# Side chains at the interface of a minibinder and a YkgJ family protein

The surface covered by the binder combined a loop rich in aromatic residues, a hydrophobic patch and several acidic side chains. It belonged to the target, a YkgJ family cysteine cluster protein from Thermotogales, and the binder was a three-helix minibinder of 65 residues. All structures and effects on binding described here were predicted, so they are plausible estimates and not measurements.

Target sequence: MKKNIGIEIPGICKACGGKCCKTFPGLATPEDFGAPDRDLMREKLLKALISGRWTVDWVDQDAELYFVRPAIKGFEGSVFDHAYNGECTFLTNTGCELDFSERPESCRMLIPKLEERCDPQGYTRMYVSKIWKDYVDVLIDVAIEVENSQ

Starting binder sequence: MRPYRDYLRELLDRGVPEDEALDYAFAAYAKEEGRRARRLMFADKARYRALRQAFFDEVLRLLAQ

This is the structural model for those sequences.
């Protein structure tokens, strides 16, 4: 028996046209990129940032509060991109381009609502940035390496 | 990329707090200039912070006109 793991309700998400992804991309956590295995994280982050479809953003550079997210349409290829809003690069006319298991954690944890914005369950930019803080060294090292290679 | 003045105006019009809007505008400014501020971001954090503050001060001065 096949079973949908997550919160995705295809009929509702298809009908709404991905309203949540139109305002800002989902928010990844270090586990989406192989944490706590730092060698695996380096490999996955390199691939993601080289693709141009993922970027490093932040809440507070002085406090080293950074996070990873999908790029915003029109801004693909920027390793570092600080943005208030914008449409997720993976959003298509039929929904998210990514398979559910490959989506950022915040996307997998969304609770769909038919008549309102989906419930993000507390996955804010601040929340994920605090989780990333334990891995900011590997993240920034990889991001600088990618930027220098381009 | 958005020119930083247009971006700042948009964010302020949306009601984004001024300090947050300035921070987003500085990031856009650093990309437009494509060089000095961006290169300092990790190489010399003190100078990066100083450039950011100088940017905030100058933009705020211009808005007060």
């Amino acid at each position: 028996m096949k079973k949908n793991i997550g919160i995705e309700i295809p009929g509702i998400c298809k009908a709404c046209g991905g309203k949540c992804c139109k305002t800002f991309p989902g928010l990844a956590t270090p586990e989406d990129f192989g944490a706590p295995d730092r060698d695996l994280m380096r490999e996955k982050l390199l691939k993601a940032l080289i693709s141009g479809r993922w970027t490093v953003d932040w809440v507070d550079q002085d406090a080293e509060l950074y996070f990873v997210r999908p790029a915003i349409k029109g801004f693909e290829g920027s390793v570092f991109d600080h943005a208030y809003n914008g449409e997720c690069t993976f959003l298509t006319n039929t929904g998210c381009e990514l398979d559910f298991s490959e989506r950022p954690e915040s996307c997998r944890m969304l609770i769909p609502k038919l008549e309102e914005r989906c419930d993000p369950q507390g996955y804010t930019r601040m929340y994920v940035s605090k989780i990333w803080k334990d891995y900011v060294d590997v993240l920034i090292d990889v991001a600088i390496e990618v930027e220098n290679s381009q | 990329m958005r020119p930083y003045r247009d971006y700042l105006r948009e964010l302020l019009d949306r009601g984004v707090p001024e300090d947050e809007a300035l921070d987003y505008a500085f990031a856009a400014y650093a990309k437009e200039e494509g060089r000095r501020a961006r290169r300092l971001m990790f190489a010399d954090k003190a100078r990066y912070r100083a450039l950011r503050q100088a940017f905030f001060d100058e933009v705020l001065r211009l808005l007060a006109q």

At the start, binder Y7, L11, V16 and Y24 gathered around target Y84, while binder F42 lay against target Y66, F80, I140 and I144. The binder's third helix offered K45, R49 and R52 to the acidic target residues D62 and E64. Each trial altered the working design, meaning the best binder up to that point.

## Trial 1: Y24->R

Y24->R, in the binder's second helix, was expected to reduce affinity sharply. The tyrosine had rested against target H82, A83 and Y84 and hydrogen-bonded to target R125, whereas the variant could not be placed reliably. A flexible, charged chain was probably a poor substitute for the broad ring.

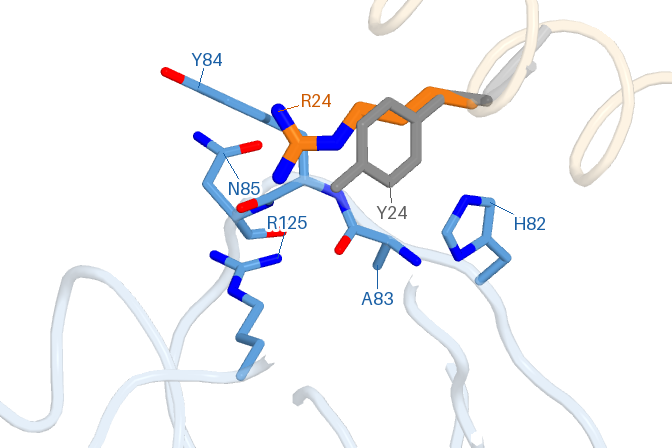
Y24->R beside target H82, A83, Y84 and R125, with the old side chain gray, the new one orange and target residues blue. Each close-up shows one of several predicted models, with close polar atoms joined by dashes; some don't hold up in repeat predictions, and the text doesn't count them.

## Trial 2: R52->N

In the third helix, R52->N was computed to be highly unfavorable. Arginine had formed a salt bridge with target D62, and no dependable binding pose emerged without it. Asparagine, short and neutral, presumably lacked the reach and charge for that pairing.

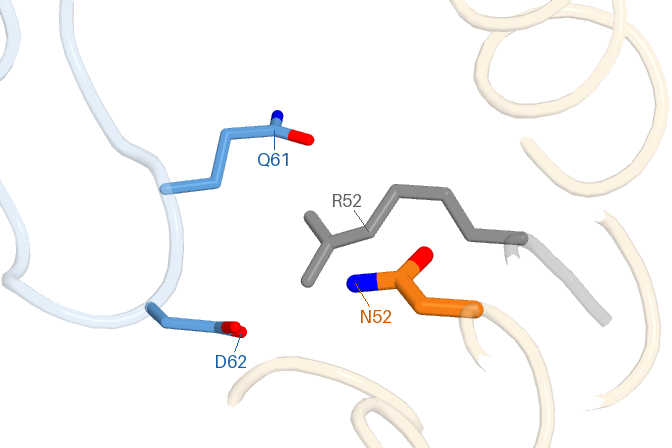
R52->N with target Q61 and D62.

## Trial 3: M1->F

The substitution M1->F, at the binder's amino terminus, was expected to reduce affinity. Methionine had only grazed target F75, and phenylalanine found no lasting partner. Binder K31 gained packing against F75 but lost its hydrogen bonds to target S78 and the F80 backbone, while binder Y7 lost its bond to the backbone of target Y84.

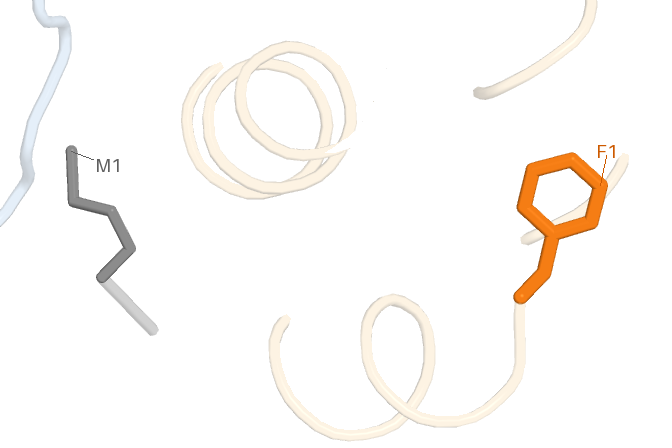
M1->F, with no target residue near enough to draw.

## Trial 4: M1->I

M1->I was also computed to be unfavorable. Isoleucine made no persistent contact, and the same changes appeared at binder Y7 and K31. Since aromatic and branched side chains behaved alike, the cost may have arisen indirectly, through those lost hydrogen bonds.

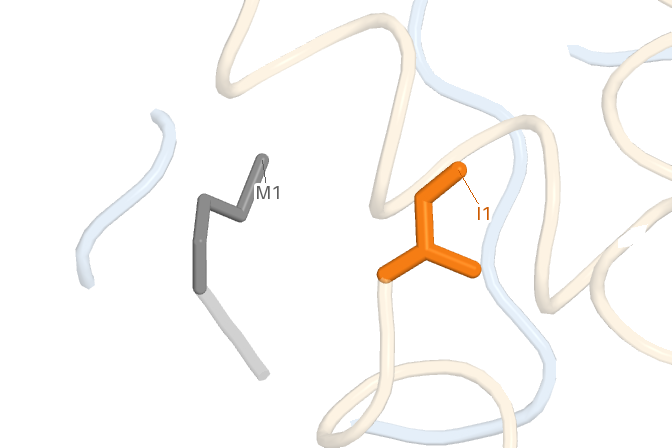
M1->I, with no target residue in drawing range.

## Trial 5: Y7->L, R14->L and R49->A

Together, Y7->L, R14->L and R49->A were expected to reduce affinity. In the first helix, L7 lacked the hydroxyl that had bonded to the backbone of target Y84, and L14 brushed only Y84 where arginine had also brushed target N85. In the third helix, A49 gave up packing and a salt bridge with target D62. Binder K31 lost both hydrogen bonds too, and no single substitution could be blamed.

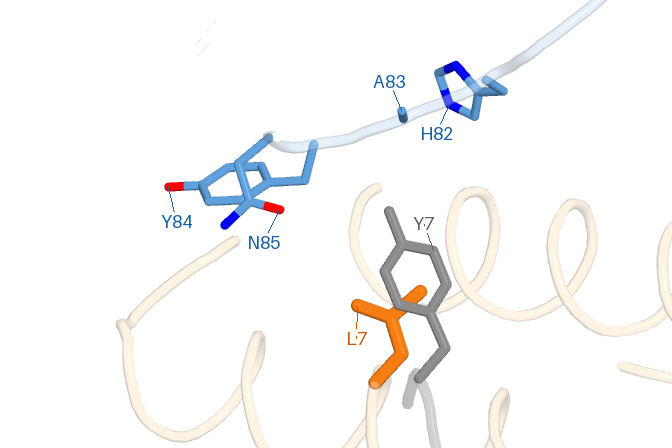
Y7->L with target H82, A83, Y84 and N85.

## Trial 6: Y7->R

Y7->R was computed to be strongly unfavorable. The bond to the backbone of target Y84 vanished, as did those from binder Y24 to target R125 and from binder K31 to the backbone of target F80. The leucine variant had lost the Y84 bond at a smaller cost, suggesting that a positive charge here brought a further penalty.

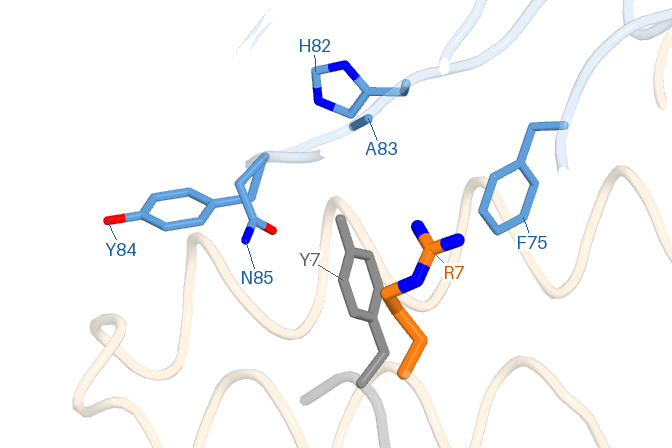
Y7->R with target F75, H82, A83, Y84 and N85.

## Trial 7: Y24->L

Y24->L was expected to reduce affinity greatly. In place of tyrosine's contacts with target H82, A83, Y84 and R125, there was no trustworthy pose. With both arginine and leucine disfavored, the site appeared to need the flat ring, its hydroxyl or both.

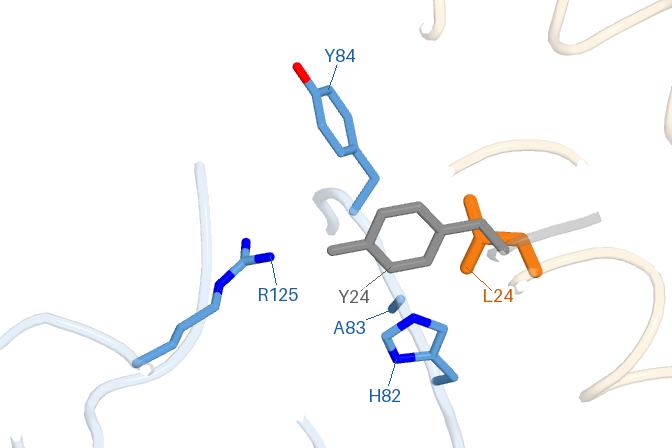
Y24->L with target H82, A83, Y84 and R125.

## Trial 8: R35->S

R35->S, in the second helix, was computed to be highly favorable and entered the working design. Neither side chain held a steady contact with the target, and binder K31 lost its hydrogen bond to target S78. The contacts therefore did not explain the gain.

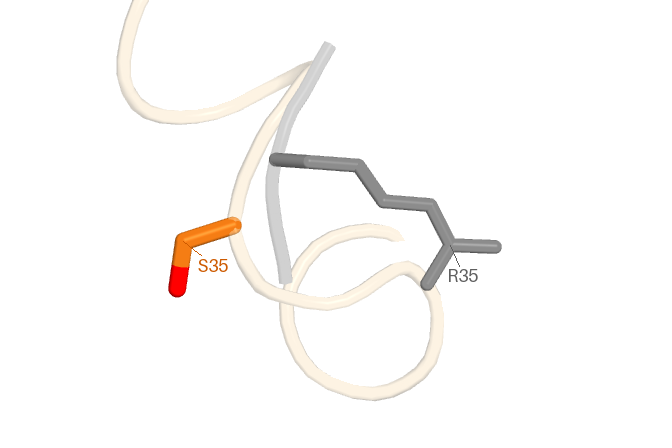
R35->S, with no target residue close enough to show.

## Trial 9: K31->R

K31->R was expected to reduce affinity substantially. This second-helix position kept its salt bridge with target D81 and added packing against target F75. However, binder R2 lost the contact it had with F75 in the working design, and binder K45 lost its salt bridge to target E64. Conserving charge did not conserve the surrounding interface.

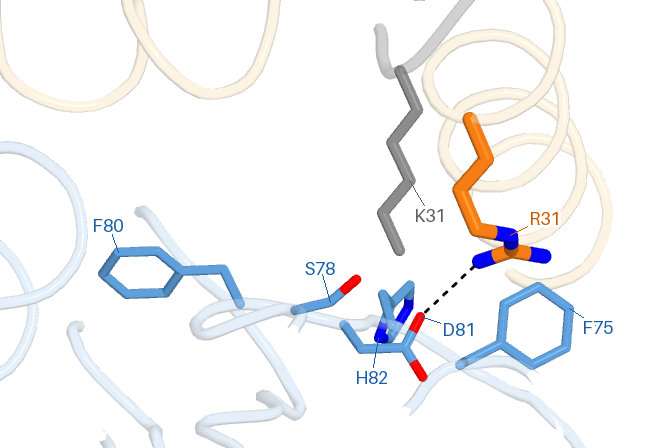
K31->R with target F75, S78, F80, D81 and H82.

## Trial 10: R38->I

Further along the second helix, R38->I was computed to be unfavorable. Isoleucine lay against target F80 as arginine had, and binder R14, K31 and M41 gained packing. Binder R2 left target F75, however, and the polar links from binder Y7 and K45 disappeared. The added packing apparently did not repay those losses.

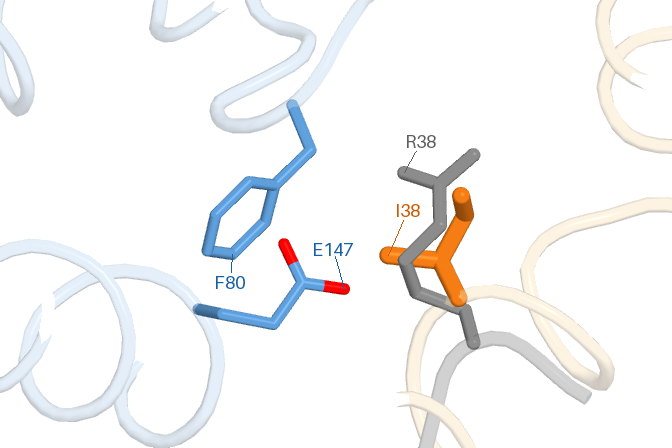
R38->I with target F80 and E147.

## Trial 11: A27->G, K31->R and L51->A

The combination of A27->G, K31->R and L51->A was expected to reduce affinity severely. Glycine scarcely reached target H82, where alanine had packed, although binder D23 gained contacts there. Binder R31 met target F75 and D81 but approached the like charge of target R69, and the binder's R2 and K45 contacts were lost. Position 51 had no stable target contact before or after. The smaller side chains may also have loosened the binder's helices.

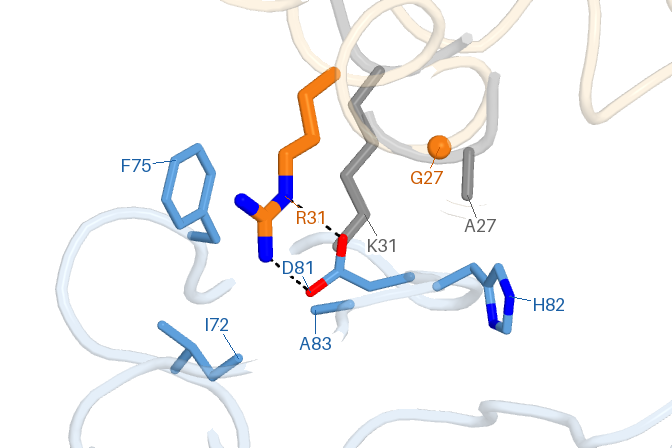
K31->R and A27->G with target I72, F75, D81, H82 and A83.

## Trial 12: A30->L, K31->R and V59->L

A30->L, K31->R and V59->L were computed to be favorable together, and all three joined the working design. Binder R31 again touched target F75 and paired with target D81 near R69. Binder R52 gained a hydrogen bond to target Q61, while the binder's R2, Y7 and K45 contacts were lost.

Positions 30 and 59, in the second and third helices, had no steady target partners before or after. Because K31->R alone had been strongly disfavored, one or both leucines presumably compensated, perhaps by adjusting packing within the binder.

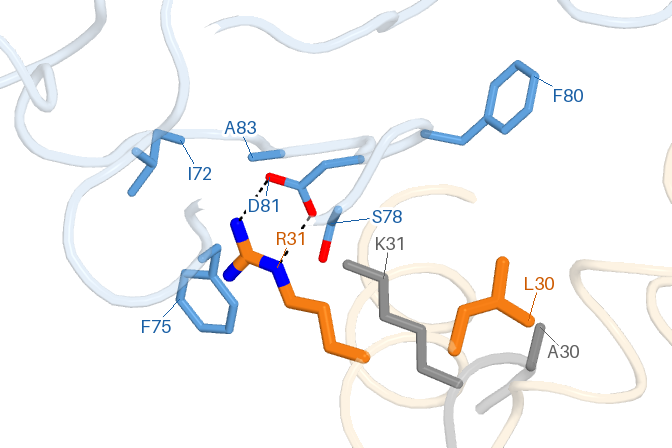
K31->R and A30->L with target I72, F75, S78, F80, D81 and A83.

## Trial 13: F26->W

F26->W, in the second helix, was expected to enhance affinity and was carried forward. Neither ring engaged the target consistently, but binder D23 now packed against target H82 and hydrogen-bonded to target W58 and H82. The larger ring may have helped position this aspartate, whose carboxylate could accept bonds from ring NH groups.

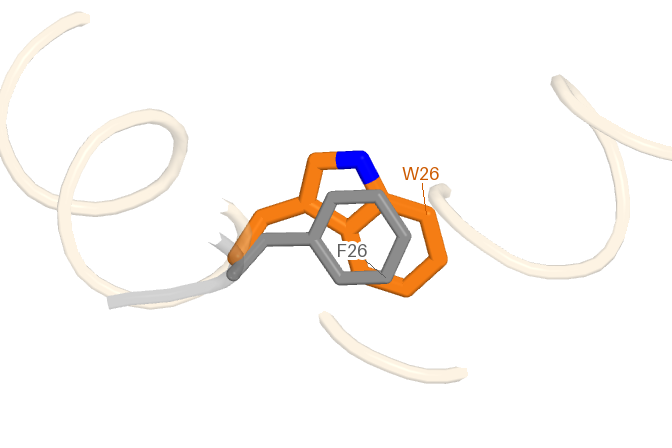
F26->W, with no target residue near enough to appear.

## Trial 14: D23->L, M41->N and Y48->A

As a set, D23->L, M41->N and Y48->A were computed to be very unfavorable. No reliable pose remained. Leucine could not reproduce aspartate's hydrogen bonds, asparagine put a polar group where methionine had covered target W58 and F80, and alanine removed a tyrosine that had packed against and bonded to target Q61. Any of these could have contributed.

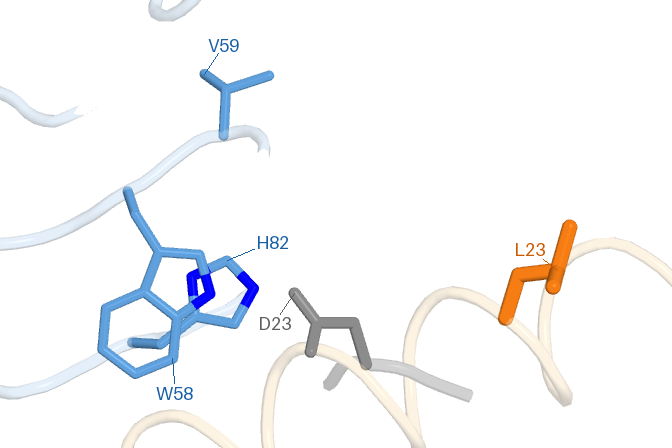
D23->L with target W58, V59 and H82.

## Trial 15: R31->H, Y48->I and R52->Y

R31->H, Y48->I and R52->Y were expected to reduce affinity steeply. The old residues had supplied salt bridges to target D81 and D62 and hydrogen bonds to target Q61, while the variant's placement was uncertain. Removing positive charges opposite those acids was a plausible cause, though it was not isolated.

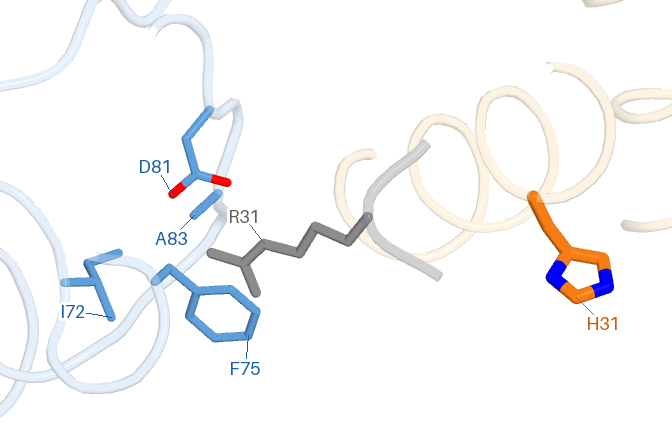
R31->H with target I72, F75, D81 and A83.

## Trial 16: R31->N, F42->V and Y48->H

The trial combining R31->N, F42->V and Y48->H was computed to be strongly unfavorable. No convincing pose was found, so the reasons remained inferences. Asparagine lacked the charge to pair with target D81, and histidine may not have reached target Q61. Valine, in the loop before the third helix, was probably too small to span target Y66, F80, I140 and I144.

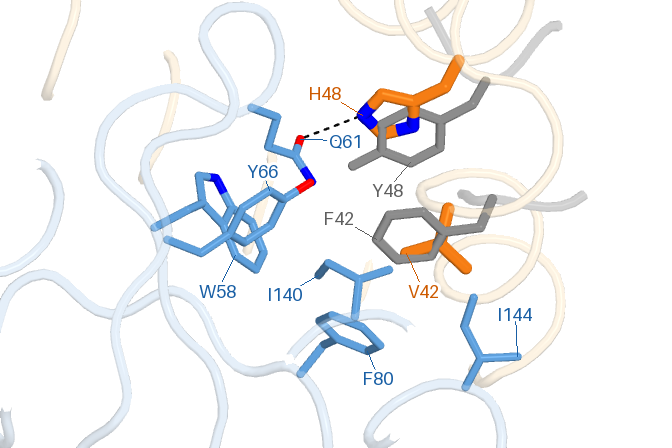
F42->V and Y48->H with target W58, Q61, Y66, F80, I140 and I144.

## The resulting design

The best design came from trial 13 and carried F26->W, A30->L, K31->R, R35->S and V59->L. Together they were expected to enhance affinity greatly over the start, and the interface was predicted with confidence.

Final binder sequence: MRPYRDYLRELLDRGVPEDEALDYAWAAYLREEGSRARRLMFADKARYRALRQAFFDELLRLLAQ

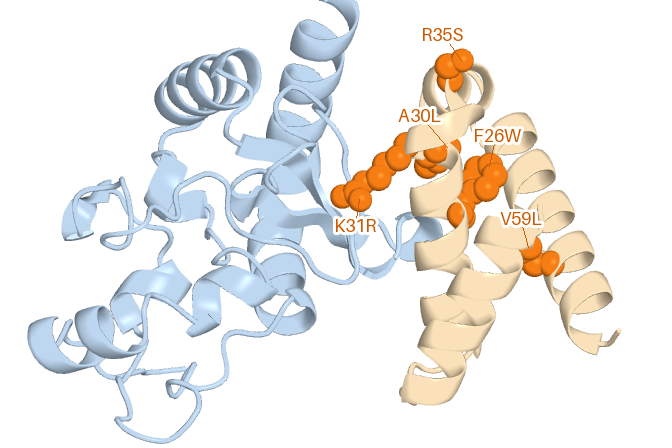
The whole final complex, with the target pale blue, the binder pale orange and side chains that differ from the start as orange spheres.

## What this target wants from a binder

The predictions most clearly favored tyrosine at binder position 24, against target H82, A83 and Y84, and arginine at 52, opposite target D62. Contacts and combined substitutions gave less direct support for a hydrogen-bond acceptor at binder position 23, large hydrophobic residues at 41 and 42, tyrosine at 48, and positive charges at 31 and 49.

The predictions also favored changes outside the direct contacts: serine at 35, tryptophan at 26, and leucines at 30 and 59 together with arginine at 31. They argued against introducing that arginine alone, placing arginine at 7, isoleucine at 38, or phenylalanine or isoleucine at 1, and stripping the ring from Y24 or the charge from R52.